# Changing a minibinder against a SocA-like Panacea domain

The target, an antitoxin SocA-like Panacea domain-containing protein from Flavobacteriales: MYNCFDIAKELLKFAKEDAVHMGTMKLLKLTYISHGYYLGFKGKPLFSNEVQAWKYGPVIPELYHVTKRFGSRSVDLEIVNLYSENNLNETDKKFLKIIWNNYKKYNGLQLSSKTHEKNTPWDLVYNKVHYKTIDNSVIEEYYKKIISDRKQHAA

The starting 92-residue minibinder: SEEEDEEALARLFPKLRRQARALRKLEDIIWAMQELEDRGMSDDDMAEFAALEEEWERVFRQAFGVRDLTKENMDRARQRHRQALERVEAAQ

This is the structural model for those sequences.
């Protein structure tokens, strides 16, 4: 199991390779979305860090607090690398690259909007319970449904 | 012609650059608002939050020319911006 900085590091490398701007909001939302698809496809968490429901969508507070100094400017890969503990194996890099290729076109505001829509994991928690944590089981159920719907539509 | 394509791109670039800068400012405002909420929203925080909401709306209206800030209108404005970027990228 990785930490969220292991994932964020790889996403920043992809952004550098593709010359794509990666501010804090895009990085956080893509890290969360990657975790969601990993839960949906593999039935286990991609990273161990807590995900919380904030006013404008899901946030990984540990990742936010380390990267918030960059705001909307490009997040420095070397700062994130200081907190990364493991390299992704080849299979998980390929998985993450697929997610990146499908989502790299969206800016941070679009990703924020997509991740706090009605009936998303965020929506089930925000202002509906007295805690902020979005449990992995809630995230997994949602992404399993998205994956199933896309397979039926693509077939 | 290349000259006509370059003139069309030149007219689009200033607008797209202004909208790109606005999108980054809007993201910064969202983070500031979320941080205020996370730390418990004192009375001073509530005043700052309201000011940030007003600034967010002003920036969006100015950058995208949207008067009525419904979810539908904002989604449409962001979609038009993305489509314009795709046109510029395809021309290169």

The binder initially meets the site mainly through helix 2. This helix lies across the target's nonpolar M25 and L109 and aromatic W54, Y56 and Y64, with target lysines K55, K68 and K132 within reach. All structures and binding outcomes here come from computation rather than measurement. Each design is made from, and compared with, the best design so far, and every change is to the binder.

## E37A and R78L

Q: In helix 2, E37 rests against target K55 and hydrogen-bonds to Y126. In helix 4, R78 grazes target Q110 and S113. How do E37A and R78L fare together?

A: The design ranks far better, and both changes are kept. A37 hardly reaches target K55, L78 settles against target Q110, and binder L23 gains contact with target N107 and L109. Leucine may fit here better than a long, charged arginine, though this pair cannot separate the effects.

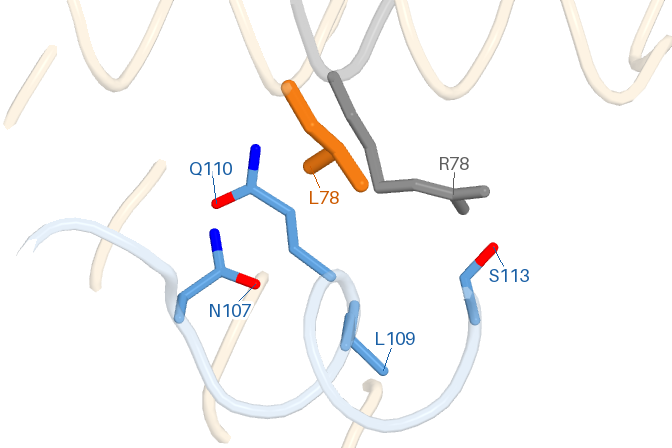
R78L near target N107, L109, Q110 and S113, with the old side chain gray, the new one orange and target residues blue. Here and below, any dashes link polar atoms that lie close in one sampled model; the text goes by what most predictions agree on, which may be fewer bonds.

## E27Y and D38Q

Q: Within helix 2, E27 touches target M25 and L109 and hydrogen-bonds to the G108 backbone, while D38 forms a salt bridge with target K132. What follows from E27Y with D38Q?

A: By the model, binding is far less likely, so neither stays. No reliable pose emerges. Losing the carboxylates may cost polar anchors, and tyrosine may be too bulky.

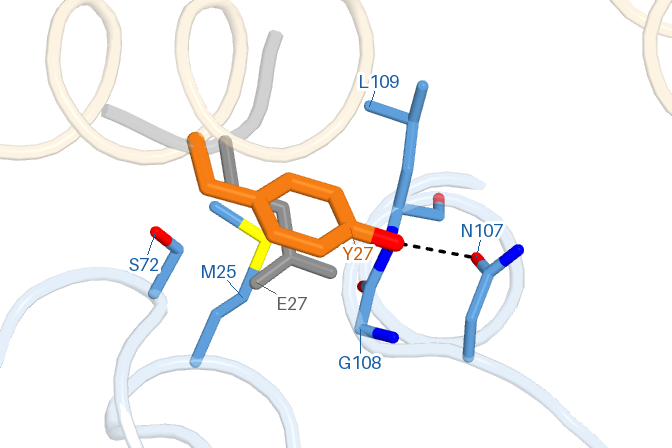
E27Y near target M25, G108 and L109.

## L23V

Q: L23, in helix 2, leans on target N107 and L109. What does shortening it with L23V do?

A: The change is predicted to stabilize the complex and carries forward. Valine keeps both partners, while binder E27, D28 and W31 add contacts with target G108, S72 and W54, respectively. The smaller side chain may let the helix sit closer.

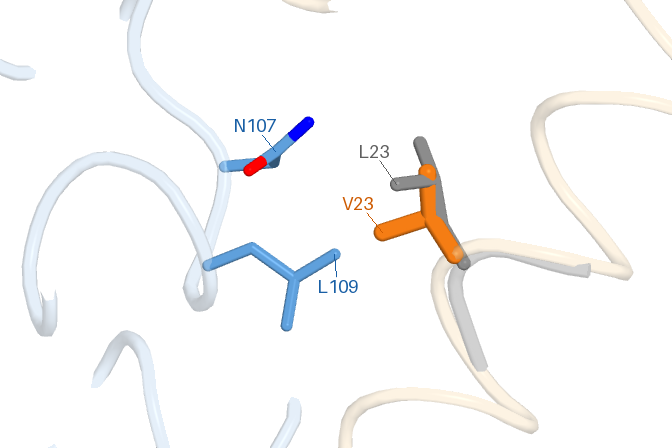
L23V beside target N107 and L109.

## E27R and R82K

Q: E27 lies against target M25, G108 and L109, bonding to the G108 backbone. R82, in helix 4, touches target K105. How does E27R with R82K rank?

A: It ranks far worse and is dropped. The model cannot place this binder with confidence. Arginine cannot replace glutamate as a hydrogen-bond acceptor, which makes E27R a likelier cause than the conservative R82K, although neither is isolated.

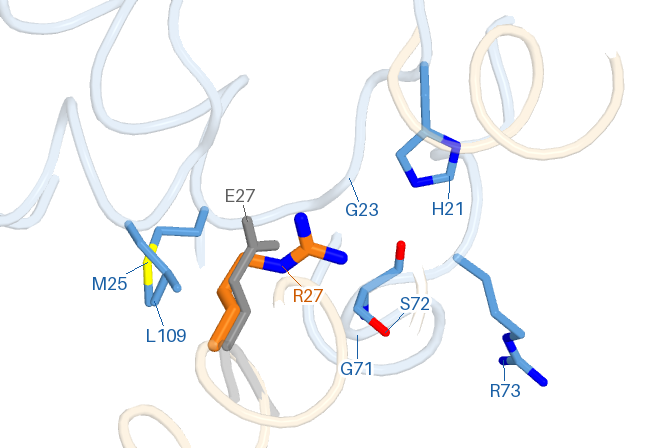
E27R, overlaid on the earlier design's pose, near target M25, S72 and L109.

## A37E

Q: A37, in helix 2, contacts target K55. What happens when A37E restores the glutamate?

A: The ranking hardly moves, and alanine stays. E37 forms a salt bridge with target K55 and a hydrogen bond with Y131. Losses nearby may offset these: binder W31 leaves target W54 and V59, and binder Q34 loses its bond to the target Y56 backbone.

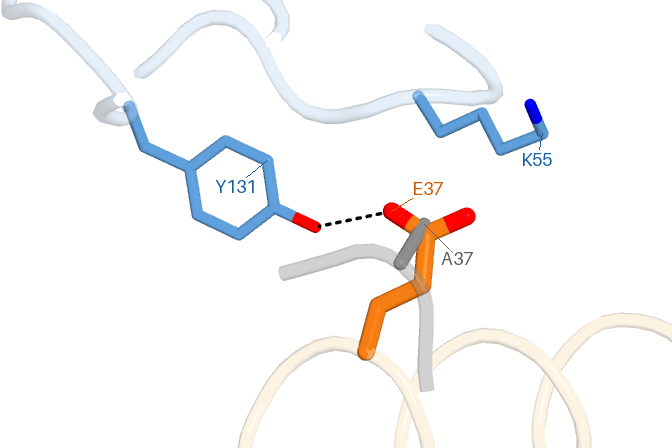
A37E beside target K55 and Y131.

## W31F, Q34M and K71P

Q: In helix 2, W31 nestles among target T24, M25, L28, W54, V59 and Y64, while Q34 touches target W54, K55 and Y56, bonding to the Y56 backbone. In helix 4, K71 hydrogen-bonds to target S113 and pairs with E117. What do W31F, Q34M and K71P do together?

A: They are predicted to destabilize the complex greatly, and none is kept. F31 touches target T24, M25, Y64 and G71, M34 meets target W54 and Y64, and P71 has no lasting partner. Proline is a plausible culprit, since it removes a salt bridge and can distort a helix, but the blame may be shared.

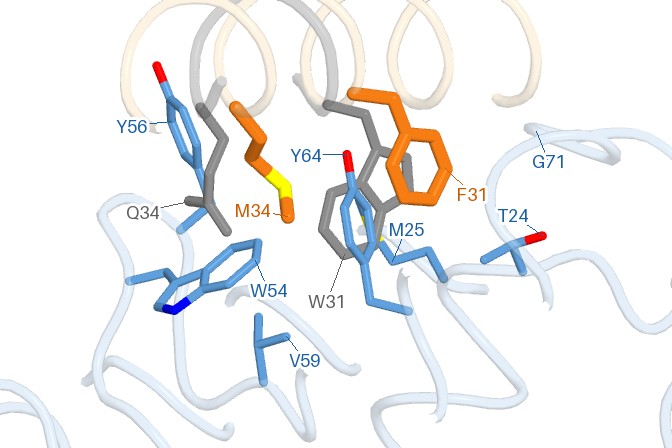
W31F and Q34M among target M25, W54, Y56 and Y64.

## E35M

Q: E35, in helix 2, touches target Y64 and hydrogen-bonds to it. How does E35M compare?

A: It ranks worse, so glutamate remains. Methionine only brushes Y64, and binder W31 loses contact with target W54 and V59. The tyrosine hydroxyl probably favors a polar partner.

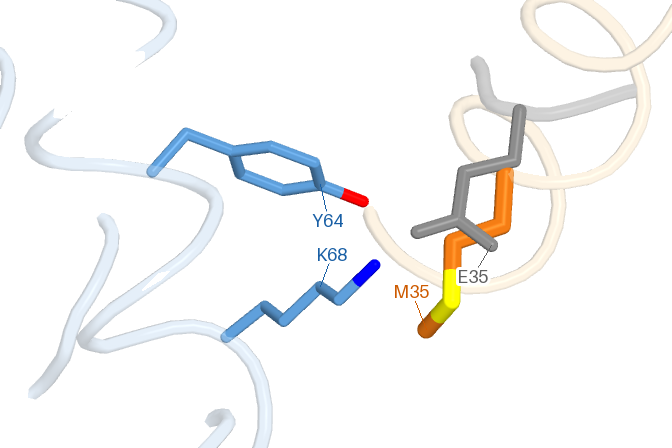
E35M near target Y64 and K68.

## Q79E

Q: Q79, in helix 4, scarcely reaches target Q110. What is the effect of Q79E?

A: This design is more likely to bind, by the model, and becomes the best design so far. E79 hydrogen-bonds to target Q110, which binder R82 now touches too. A carboxylate may accept a bond from that amide more readily than glutamine does.

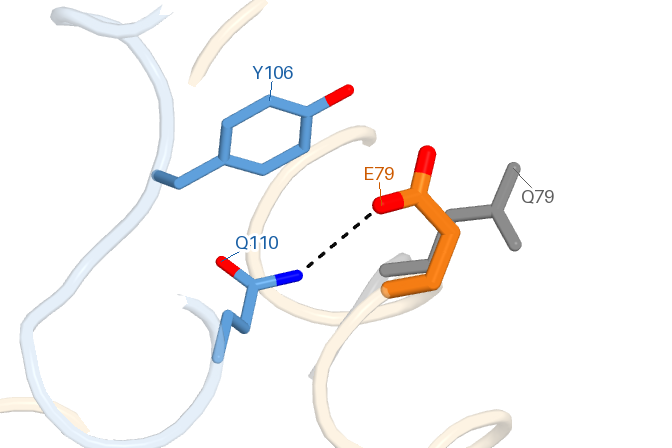
Q79E near target Y106 and Q110.

## L26P

Q: L26, in helix 2, makes a nonpolar contact with target L109. Where does L26P rank?

A: Far worse, and leucine is retained. The variant has no dependable pose. Proline lacks the backbone hydrogen that helical bonding needs, so it probably disrupts the main binding helix as well as removing the leucine contact.

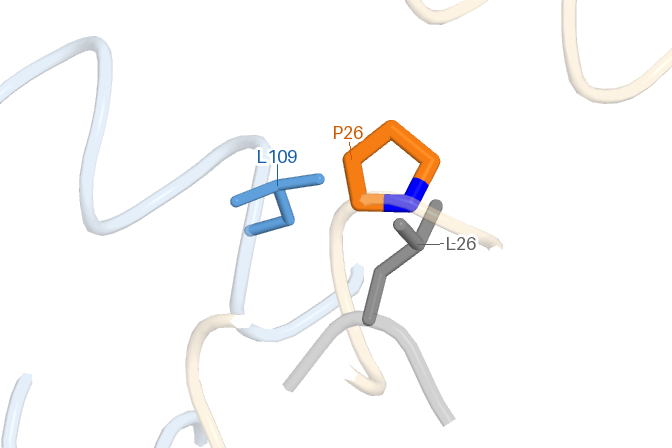
L26P beside target L109.

## A37E with E79 present

Q: A37 still rests on target K55, but the binder now carries E79. How does A37E fare here?

A: The rank is essentially unchanged, and the change is not adopted. Glutamate touches K55 without a salt bridge, and binder Q34 again loses its bond to target Y56. This indifference at position 37 suggests that R78L drove the first design's gain.

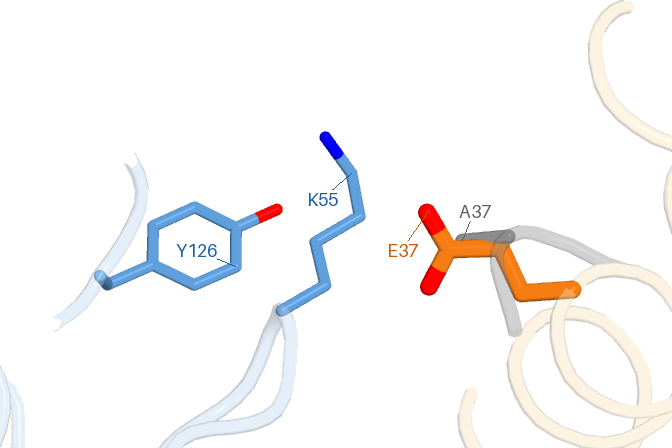
A37E near target K55 and Y126.

## L78R and E79R

Q: On helix 4, L78 lies against target L109 and Q110, and E79 hydrogen-bonds to Q110. What comes of L78R with E79R?

A: The pair makes binding far less likely, by the model, and is discarded. R78 touches target Q110 and bonds to it through its own backbone, but loses L109, while R79 only skims Q110. Binder K71 and D75 lose their bonds to target S113. Adjacent positive charges may unsettle this face of the helix.

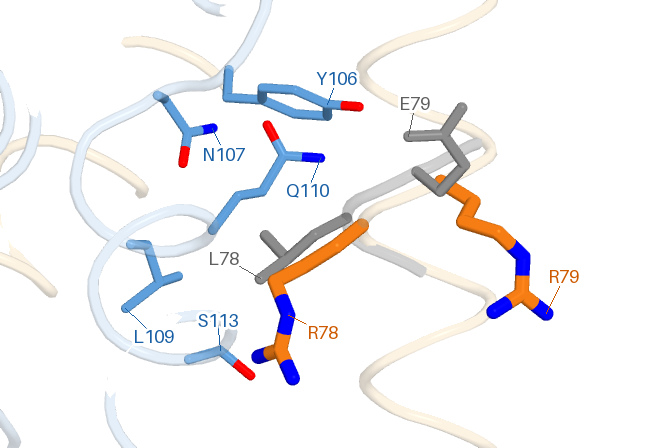
L78R and E79R near target L109, Q110 and S113.

## Q34M and A37E

Q: Q34 contacts target W54 and Y56 and bonds to the Y56 backbone, while A37 touches target K55. How does Q34M with A37E compare?

A: It ranks about level, and neither change is taken up. M34 meets target W54 and Y64, and E37 meets target W54 and K55, bonding to the K55 backbone. Binder W31 gains contacts while binder E27 loses some, so the shifts may balance.

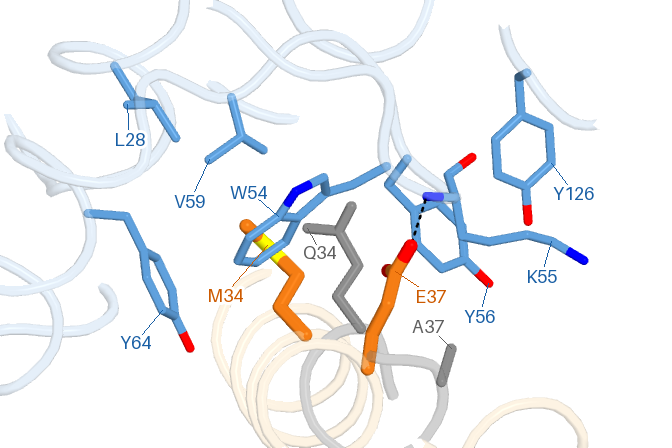
Q34M and A37E among target W54, K55, Y56 and Y64.

## F13P, W31L and A37E

Q: F13 sits in a loop with no lasting target contact. W31 touches target T24, M25, L28, V59 and Y64, and A37 touches target K55. What do F13P, W31L and A37E yield?

A: Together they are predicted to stabilize the complex, and all three carry forward. P13 still has no steady partner, L31 touches target T24 and G71, and E37 contacts target W54 and bonds to the K55 backbone. Binder D5 gains hydrogen bonds to target H21 and S74. The loop proline might reposition helix 1, or leucine might ease the fit, but no single change can be credited.

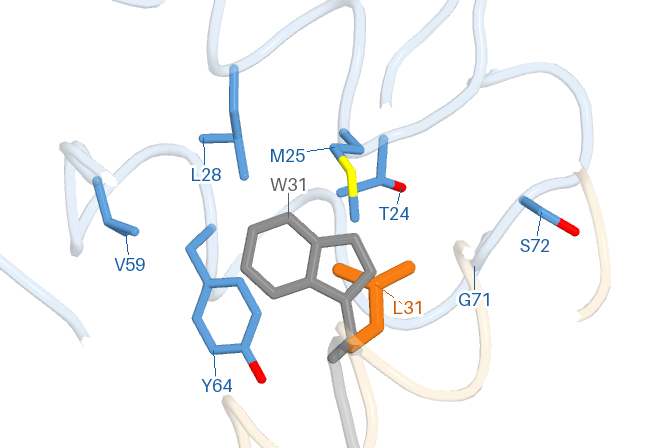
W31L among target T24, M25, Y64 and G71.

## Q34M, F49D and E53R

Q: Q34 now touches target W54 and Y64. In helix 3, F49 leans on target K55, while E53 forms a salt bridge with K55 and a hydrogen bond with target Y56. What happens with Q34M, F49D and E53R?

A: Predicted stability is much the same, and the changes are set aside. M34 keeps the same aromatic neighbors, and R53 just grazes target Y56. D49 takes over the salt bridge to target K55, which may compensate for losing E53.

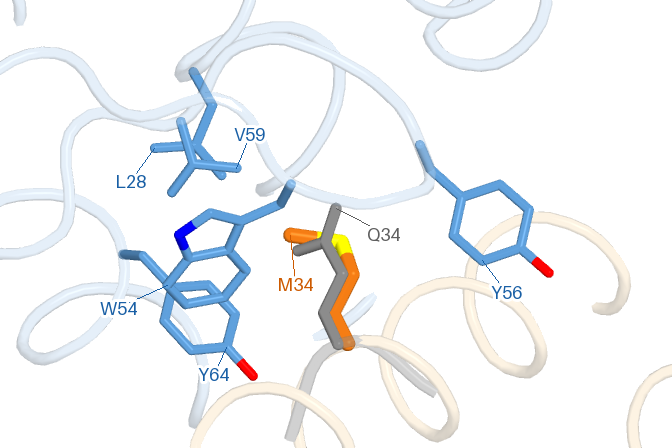
Q34M near target W54, Y56 and Y64.

## D38A

Q: D38, in helix 2, contacts target W54 and Y64 and hydrogen-bonds to H65. What does D38A do?

A: The design ranks about the same, so aspartate stays. Alanine makes only faint contact with target W54, but binder E35 gains contact with target K68, and binder E37 with target Y131. These neighbors may make up the loss.

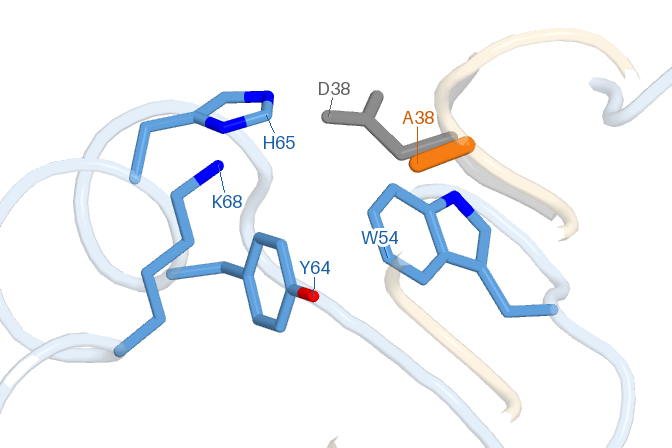
D38A near target W54, Y64, H65 and K68.

## R82L

Q: R82, in helix 4, touches target K105, Y106 and Q110, bringing its positive charge near that of K105. How does R82L fare?

A: Binding is about as likely, by the model, and arginine remains. Leucine keeps the K105 and Y106 contacts, but binder E79 loses its bond to target Q110. That loss may cancel any relief from charge repulsion.

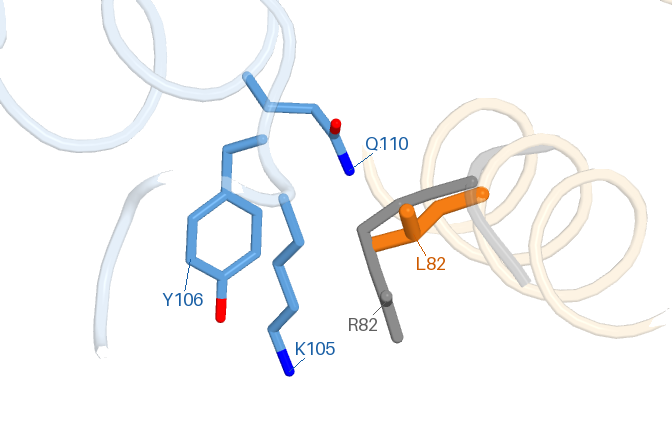
R82L beside target K105, Y106 and Q110.

## Q34Y

Q: Q34 sits against the rings of target W54 and Y64. What results from adding another ring with Q34Y?

A: The rank holds roughly steady, and glutamine is kept. Tyrosine touches target W54, Y56, V59 and Y64, and hydrogen-bonds to K29 and the Y56 backbone. These richer contacts do not explain the flat result.

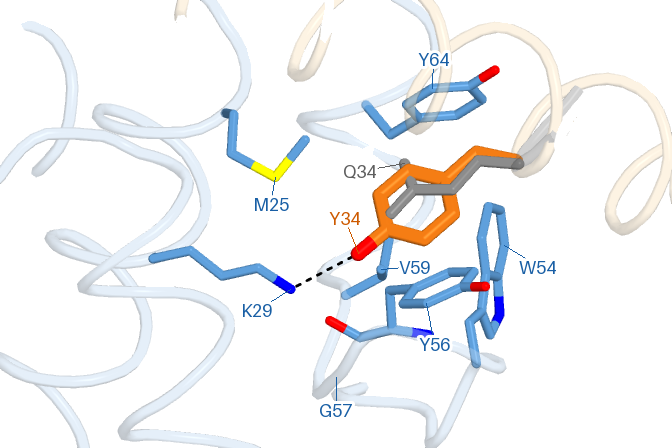
Q34Y among target K29, W54, Y56, V59 and Y64.

## D5N

Q: D5, in helix 1, hydrogen-bonds to target H21 and S74. What does removing its charge with D5N do?

A: Predicted stability barely shifts, and the change is left out. Asparagine keeps both bonds, and binder E2 adds one to the target S74 backbone. A negative charge seems unnecessary at position 5.

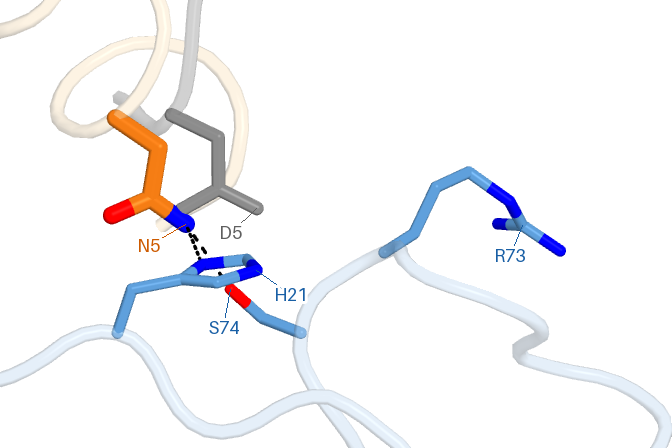
D5N near target H21, R73 and S74.

## The final design

The best design overall comes from the F13P, W31L and A37E combination. It ranks far better than the start, and its predicted interface is confident. With position 37 back at glutamate, it differs from the start by F13P, L23V, W31L, R78L and Q79E.

Its sequence: SEEEDEEALARLPPKLRRQARAVRKLEDIILAMQELEDRGMSDDDMAEFAALEEEWERVFRQAFGVRDLTKENMDRALERHRQALERVEAAQ

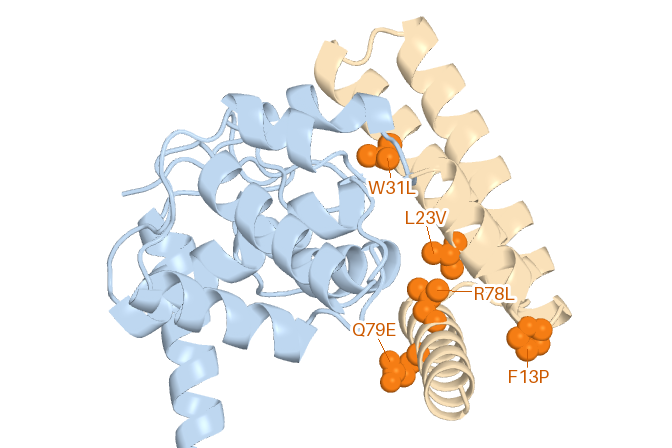
The whole final complex, with the target pale blue, the binder pale orange and side chains that differ from the start as orange spheres.

## What this target wants from a binder

The predictions favor an intact helix 2 with nonpolar V23 and L26 against target L109, and I30 and M33 against target Y56. Valine outranks leucine at 23, and leucine can serve at 31, at least alongside P13 and E37. Glutamate is favored at 35, facing target Y64, and apparently at 27, facing the target G108 backbone. On helix 4, the favored pattern is leucine at 78 and glutamate at 79 around target Q110, with K71 paired to target E117.

Binder positions 5, 34, 37, 38 and 82 look more forgiving, and an acid at either 49 or 53 can partner target K55. Extra contacts alone do not ensure a better rank. The predictions argue against proline in the contacting helices, methionine at 35, tyrosine or arginine at 27, and paired arginines at 78 and 79, though of these only L26P and E35M are tested alone.